The target is the ThiamineS protein from Pseudomonadota.

Target sequence: MPRLTIAPNLRRHVDCPPLQLDGGTVGEVLRAAWQHSPRLQGYVLDEQGAVRQHVMVFVNGQRIHDRLGLSDAVAPADEVQIFQALTGG

Starting binder: SEEEKEELLKLVARILRNLRKKLRKVEKKGAKKGDKEKAIKKILKNAGSDLYELFSNVDPEYITFEEVVEEMEKKDPSAARLLKKAFKAQ

Structure prediction before any mutation:
């Protein structure tokens, strides 16, 4: 099962420990994540359903290509990482 | 904030590990020399674009690209060289 980890600064707002989730695409993995941590969706996606400008999503160190459709492939051994940009204030 | 710095360093390391894997795959292929050079350049540029955007969203008072390179040089000098090469390719 793919593994999802989110940056620590997001964990301060949303209770989302590292998870193992079903899904063959980024969108499927993220939809499973919303069921575990519903508030996470608003921090990651904008109203259009696209990854927010200051949020990055990686699959095994590769930034996803499809920020709106979330169609990038995820294999069972892959790690999906959500990184929120660091700000000073 | 120190945890956030560590997560950034881990992500950079994973980006570089993925970059190394892609470069090794290109070297293994029986493709022509010119095709290999084009593939290598594209792979470096793509990784460099990701790194550039990542560091464009990081407050330099928190950590800079140069500081990340310095930390990496202590642990893995060849990774540090690759990091600089990818960043310049963008």
């Amino acid at each position: 099962m793919p593994r999802l980890t989110i940056a620590p600064n997001l964990r301060r707002h949303v209770d989302c420990p590292p998870l193992q989730l079903d899904g063959g695409t980024v969108g499927e993995v993220l939809r499973a994540a919303w069921q575990h941590s519903p508030r996470l969706q608003g921090y990651v996606l904008d109203e259009q359903g696209a990854v927010r400008q200051h949020v990055m999503v990686f699959v095994n160190g590769q930034r996803i290509h499809d920020r709106l459709g979330l169609s990038d492939a995820v294999a069972p051994a892959d790690e999906v990482q959500i990184f929120q940009a660091l700000t000073g204030g | 904030s120190e945890e956030e710095k560590e997560e950034l360093l881990k992500l950079v390391a994973r980006i570089l590990r993925n970059l190394r894997k892609k470069l090794r795959k290109v070297e293994k292929k029986g493709a022509k020399k010119g095709d290999k050079e084009k593939a290598i350049k594209k792979i470096l540029k793509n990784a460099g674009s990701d790194l550039y955007e990542l560091f464009s969203n990081v407050d330099p008072e928190y950590i800079t690209f140069e500081e990340v390179v310095e930390e990496m040089e202590k642990k893995d000098p060849s990774a540090a060289r690759l990091l600089k090469k990818a960043f310049k390719a963008q």

All structures and binding effects here are model predictions, and none has been measured in an experiment.

## Step 1: E4T

Does E4T strengthen the binder's hold on the target? No, predicted binding stays roughly where it was, so the starting binder remains the template, the best design so far.

Glu4, in the binder's first helix, forms a salt bridge with target Arg12 and lies against Asn9 and Leu86. The short, neutral threonine gives these up and only grazes target Pro8, which suggests that the glutamate's contacts are dispensable.

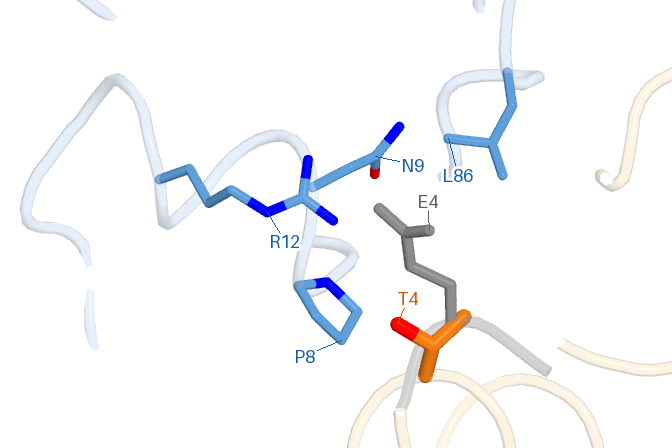
E4T beside target Pro8, Asn9, Arg12 and Leu86, with the old side chain gray, the new one orange and target residues blue. Throughout, dashed lines are the polar contacts of just the one model drawn; the description keeps to bonds found in a majority of the models.

## Step 2: E53H

Does E53H outperform the template? No, the two are predicted to bind alike, and the template stays.

Glu53, in the second helix, rests on target Met56 and Arg63 and pairs with the arginine's charge. Histidine touches both residues but forms no salt bridge, so packing may matter more than charge here.

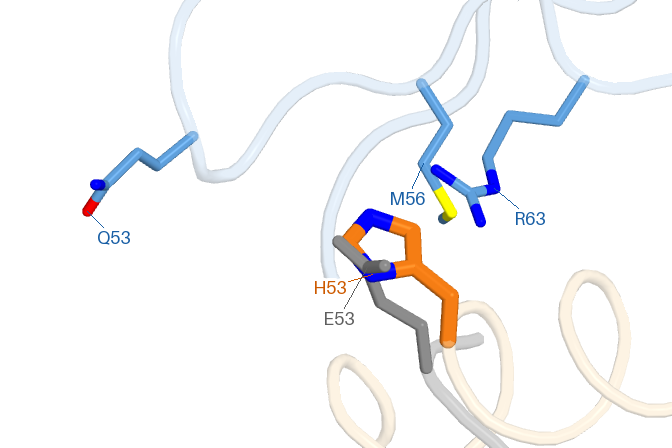
E53H with target Gln53, Met56 and Arg63.

## Step 3: Y62E

What is the net effect of Y62E on binding? No net effect is predicted, and the swap is not kept.

Tyr62, in the loop after the second helix, leans on target Leu86, whereas glutamate finds no lasting partner. Binder Glu4 also moves from target Asn9 and Leu86 to Pro8, which binder Glu3 leaves. This template appears to tolerate the rearrangement.

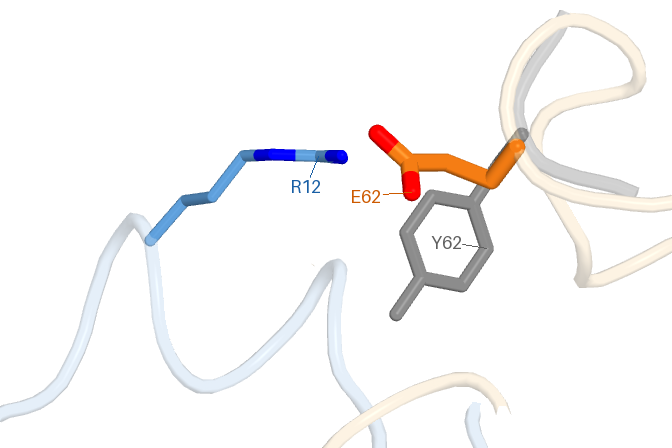
Y62E with target Arg12, the old binder overlaid on the new pose.

## Step 4: L11H

What should we expect from L11H? It is expected to diminish binding greatly, and the template stays.

Leu11, in the first helix, sits against target Phe58 and Phe83. With histidine, the binder cannot be placed reliably, so there are no new contacts to read. A polar ring is probably a poor replacement for leucine on this hydrophobic patch.

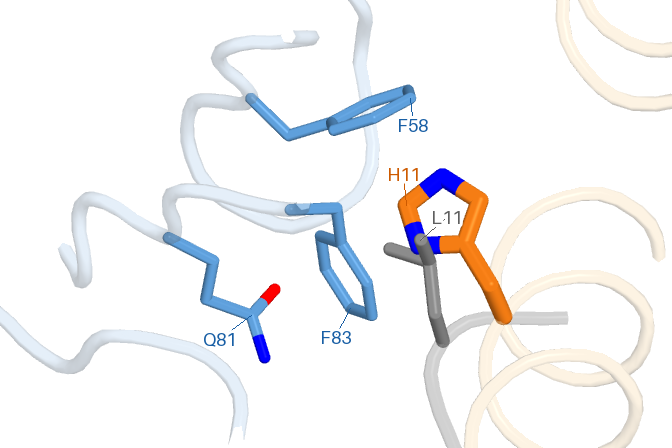
L11H with target Phe58, Gln81 and Phe83.

## Step 5: E4D

Up, down or flat: where does E4D take binding? Up, in the prediction, and this variant becomes the template.

Aspartate keeps the salt bridge to target Arg12 and the contact with Leu86, while letting go of Asn9. Being one carbon shorter than glutamate, it may hold the same charge in place with less flexibility. Since threonine does as well as glutamate, the gain seems to depend on fit as well as charge.

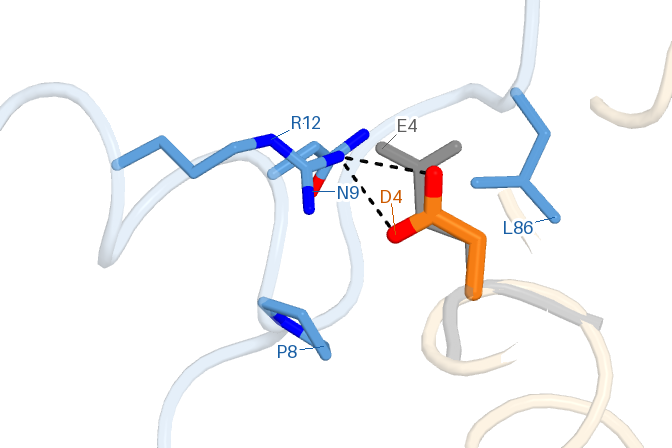
E4D with target Pro8, Asn9, Arg12 and Leu86.

## Step 6: E3V

Does E3V lose affinity for the target? Yes, predicted affinity falls sharply, and the swap is dropped.

Glu3, near the start of the first helix, touches target Pro8. Valine makes no stable contact, and the binder shifts. Its Asp4 trades target Arg12 and Leu86 for Arg11 and Pro8, while its Glu7 leaves Pro8 to pair with target Arg3. The new salt bridges apparently do not make up for the old arrangement.

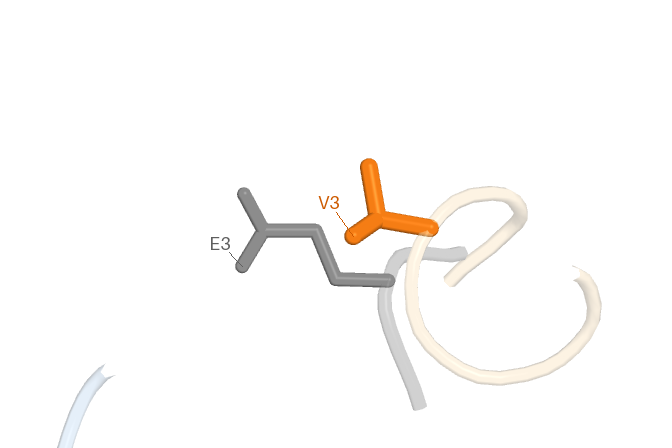
E3V, the old binder overlaid on the new pose, with no target residue near enough to draw.

## Step 7: E3S

Does E3S tighten the binder's grip? No, modelled binding gets much weaker, and Glu3 stays.

Serine also loses touch with target Pro8, and binder Arg14 loses its hydrogen bond to target Gln81. Both replacements at position 3 are short and uncharged, so glutamate's reach and negative charge, near target Arg11 and Arg12, may be what counts.

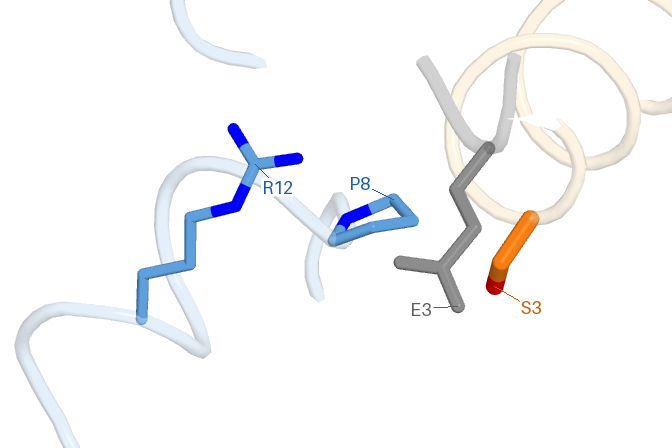
E3S with target Pro8 and Arg12.

## Step 8: R14K

Does R14K bind better than the template? Yes, it is predicted to, and the new template carries E4D+R14K.

Arg14, in the first helix, forms a salt bridge with target Glu79, hydrogen-bonds to Gln81 and touches Gly61. Lysine keeps Glu79 and Gly61, gives up Gln81 and adds contact with Asn60. Binder Asp4 also gains a hydrogen bond to the backbone of target Asn9. The slimmer side chain may fit better while preserving the charge pair.

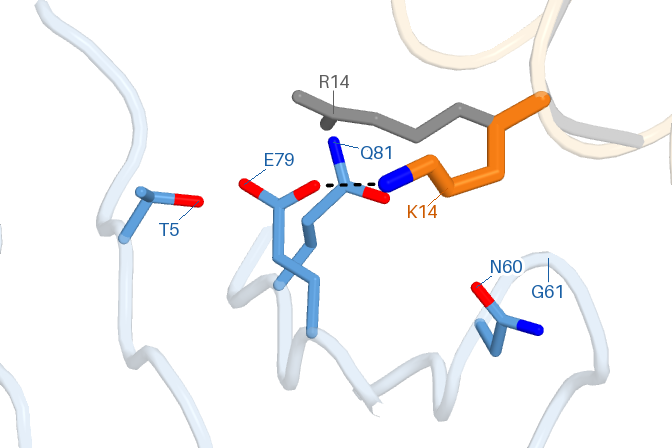
R14K with target Asn60, Gly61, Glu79 and Gln81.

## Step 9: Y62E

What does Y62E do to binding in the current template? The prediction is a large net loss, so Tyr62 stays.

Tyrosine's contact with target Leu86 disappears again, and glutamate merely brushes Gly88. Binder Lys14 also parts from target Gly61. The contacts do not explain why the cost differs from step 3, but the comparison warns that a swap tolerated in one template may be costly in another.

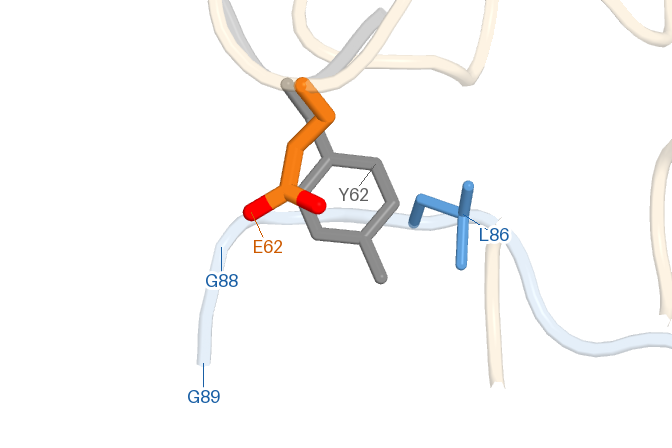
Y62E with target Leu86, Gly88 and Gly89.

## Step 10: L54I

What effect is L54I expected to have? It is expected to diminish binding, and it is not carried forward.

Leu54, in the second helix, nestles against target Met56 and Phe83. Isoleucine keeps both and adds Phe58, and binder Asp50 settles against target Phe58 and Arg63. However, binder Glu53 leaves Arg63, and binder Glu3 loses the salt bridge it makes with target Arg12 in this template. Isoleucine branches closer to the backbone and may seat the helix less well despite the added contact.

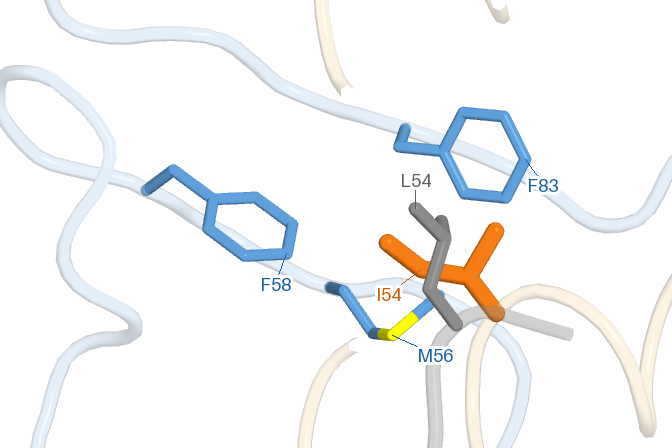
L54I with target Met56, Phe58 and Phe83.

## Step 11: D50H

Does D50H move binding up, down or not at all? Far down, as computed, and the template is unchanged.

Asp50, in the second helix, only skims target Met56, Gln62 and Arg63, yet histidine leaves the binder without a dependable placement. Such light contacts hardly explain the loss. A small acid may simply suit the neighborhood of Arg63 better than a bulkier ring.

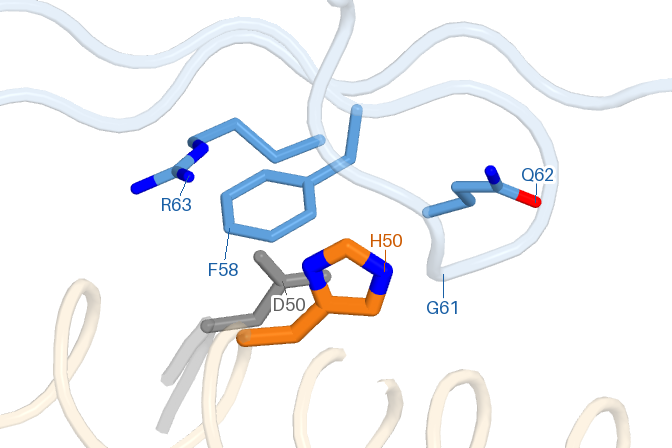
D50H with target Phe58, Gly61, Gln62 and Arg63.

## Step 12: E7I

Does E7I cost the binder affinity? Yes, a great deal is lost in the prediction, so Glu7 stays.

Glu7, in the first helix, lies against target Pro8. Isoleucine keeps that contact and reaches Phe83, and binder Asn18 gains a hydrogen bond to the backbone of target Asn60. Meanwhile, binder Glu3, Lys14 and Glu53 let go of target Arg12, Gly61 and Arg63, respectively. The local hydrophobic gain seems to come at the expense of the wider fit.

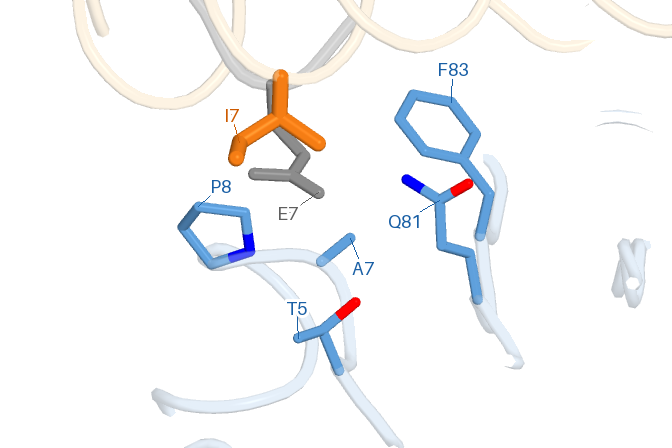
E7I with target Pro8, Gln81 and Phe83.

## Step 13: K14Y

Does K14Y strengthen binding? No, it is predicted to weaken it greatly, and Lys14 stays.

Tyrosine lies against target Asn60, Glu79 and Gln81, but offers Glu79 a hydrogen bond in place of lysine's salt bridge. Binder Glu3 also loses its pairing with target Arg12, and binder Asp59 its backbone hydrogen bond with target Leu86. Both arginine and lysine fare better, which points to a preference for a flexible, positive side chain.

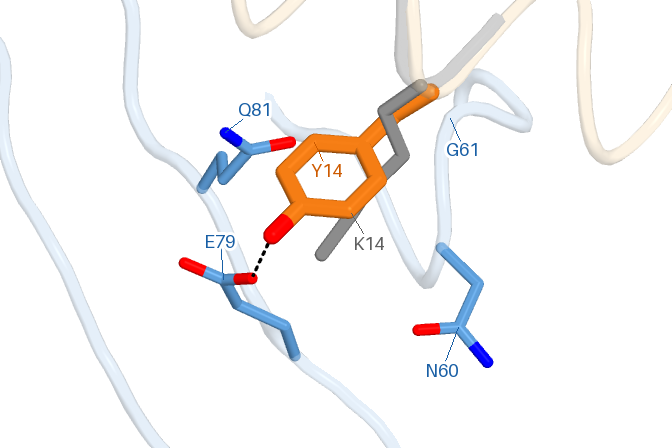
K14Y with target Asn60, Gly61, Glu79 and Gln81.

## Step 14: N57D

Does N57D outperform the template? No, its modelled binding falls far short, and the swap is discarded.

Asn57, at the end of the second helix, touches target Ala85 and shares a backbone-to-backbone hydrogen bond with Leu86. Aspartate keeps only the Ala85 contact, and binder Glu3 and Lys14 lose target Arg12 and Gly61, respectively. The shape is nearly unchanged, so the likely problem is a negative charge beside a largely nonpolar surface.

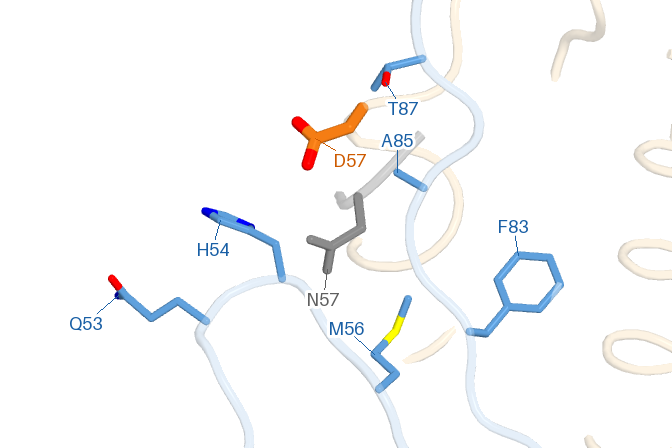
N57D with target His54, Met56, Phe83 and Ala85.

## Step 15: D59L

What is the net effect of D59L? A net loss in predicted binding, so the template stays.

Asp59, in the loop after the second helix, also bonds to target Leu86 through its backbone. Leucine holds no lasting contact, and the binder moves, pulling its Glu3 away from target Pro8 and Arg12. New contacts from binder Asp4, Asn18 and Asp50 seem not to compensate. Aspartate may help shape the loop so that its backbone meets the target.

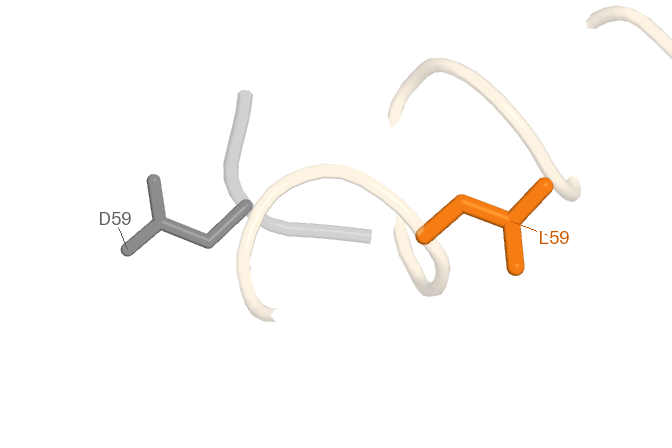
D59L, the old binder overlaid on the new pose, with no target residue near enough to draw.

## Step 16: N57M

What should we expect from N57M? It is expected to enhance binding greatly, and the template becomes E4D+R14K+N57M.

Methionine preserves asparagine's contact with target Ala85 and the backbone bond to Leu86, and extends across His54, Met56 and Phe83. Binder Asp50 gains contact with target Arg63, while binder Asp4 loses its bond to target Asn9 and binder Lys14 leaves target Gly61. A long, flexible, nonpolar side chain probably covers this patch better than asparagine can, which also fits the poor showing of aspartate.

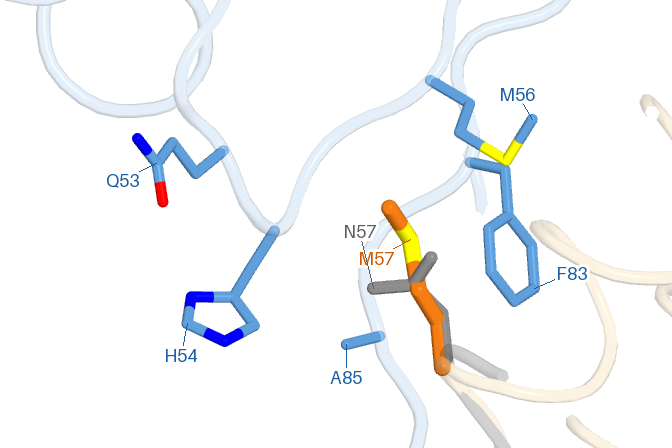
N57M with target His54, Met56, Phe83 and Ala85.

## Step 17: N18L

Up, down or flat: how does N18L affect binding? Flat, by the prediction, and the template stays.

Asn18, in the first helix, touches target Gly61. Leucine does too and also reaches Gln62, but extra nonpolar bulk seems to add little against this polar loop.

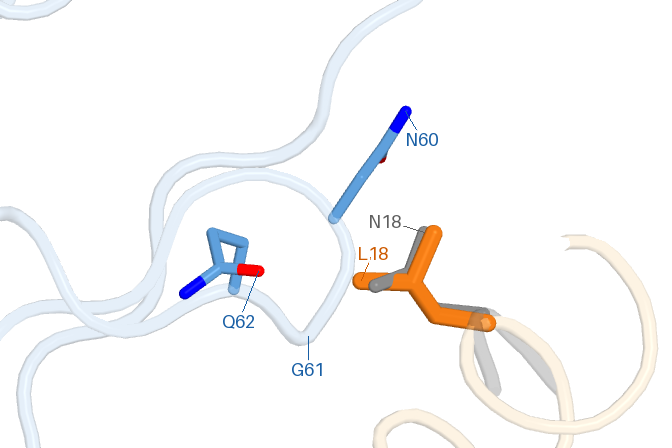
N18L with target Asn60, Gly61 and Gln62.

## What the target wants

The best design is E4D+R14K+N57M, predicted to bind far better than the starting binder.

Final binder: SEEDKEELLKLVAKILRNLRKKLRKVEKKGAKKGDKEKAIKKILKNAGSDLYELFSMVDPEYITFEEVVEEMEKKDPSAARLLKKAFKAQ

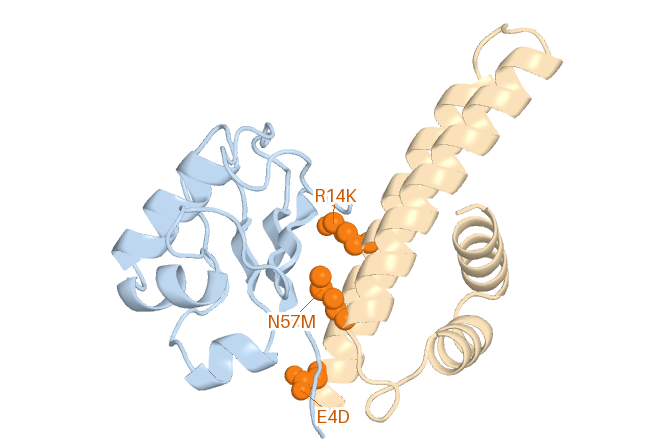
The final complex, with the target pale blue, the binder pale orange and the side chains changed from the start as orange spheres.

The predictions favor a nonpolar center, with binder Leu11, Leu54 and Met57 covering target Met56, Phe58 and Phe83. Binder Leu8 and Ile15 join this patch, though neither is varied here. Methionine at position 57 gives the largest predicted gain.

Around that center, they favor binder Glu3 and Asp4 facing target Arg11 and Arg12, Lys14 paired with target Glu79, and Asp50 near target Arg63. They also favor keeping binder Asp59 and Tyr62 against target Leu86, with the backbones of binder residues 57 and 59 bonded to it. Binder positions 18 and 53 each tolerate the one alternative tried.

The predictions disfavor histidine at binder position 11 or 50, a negative charge at 57, short neutral side chains at 3, tyrosine at 14 and leucine at 59. Isoleucine at 7 or 54 is also disfavored, even though it adds hydrophobic contact, so judge each swap by its predicted effect on the whole interface.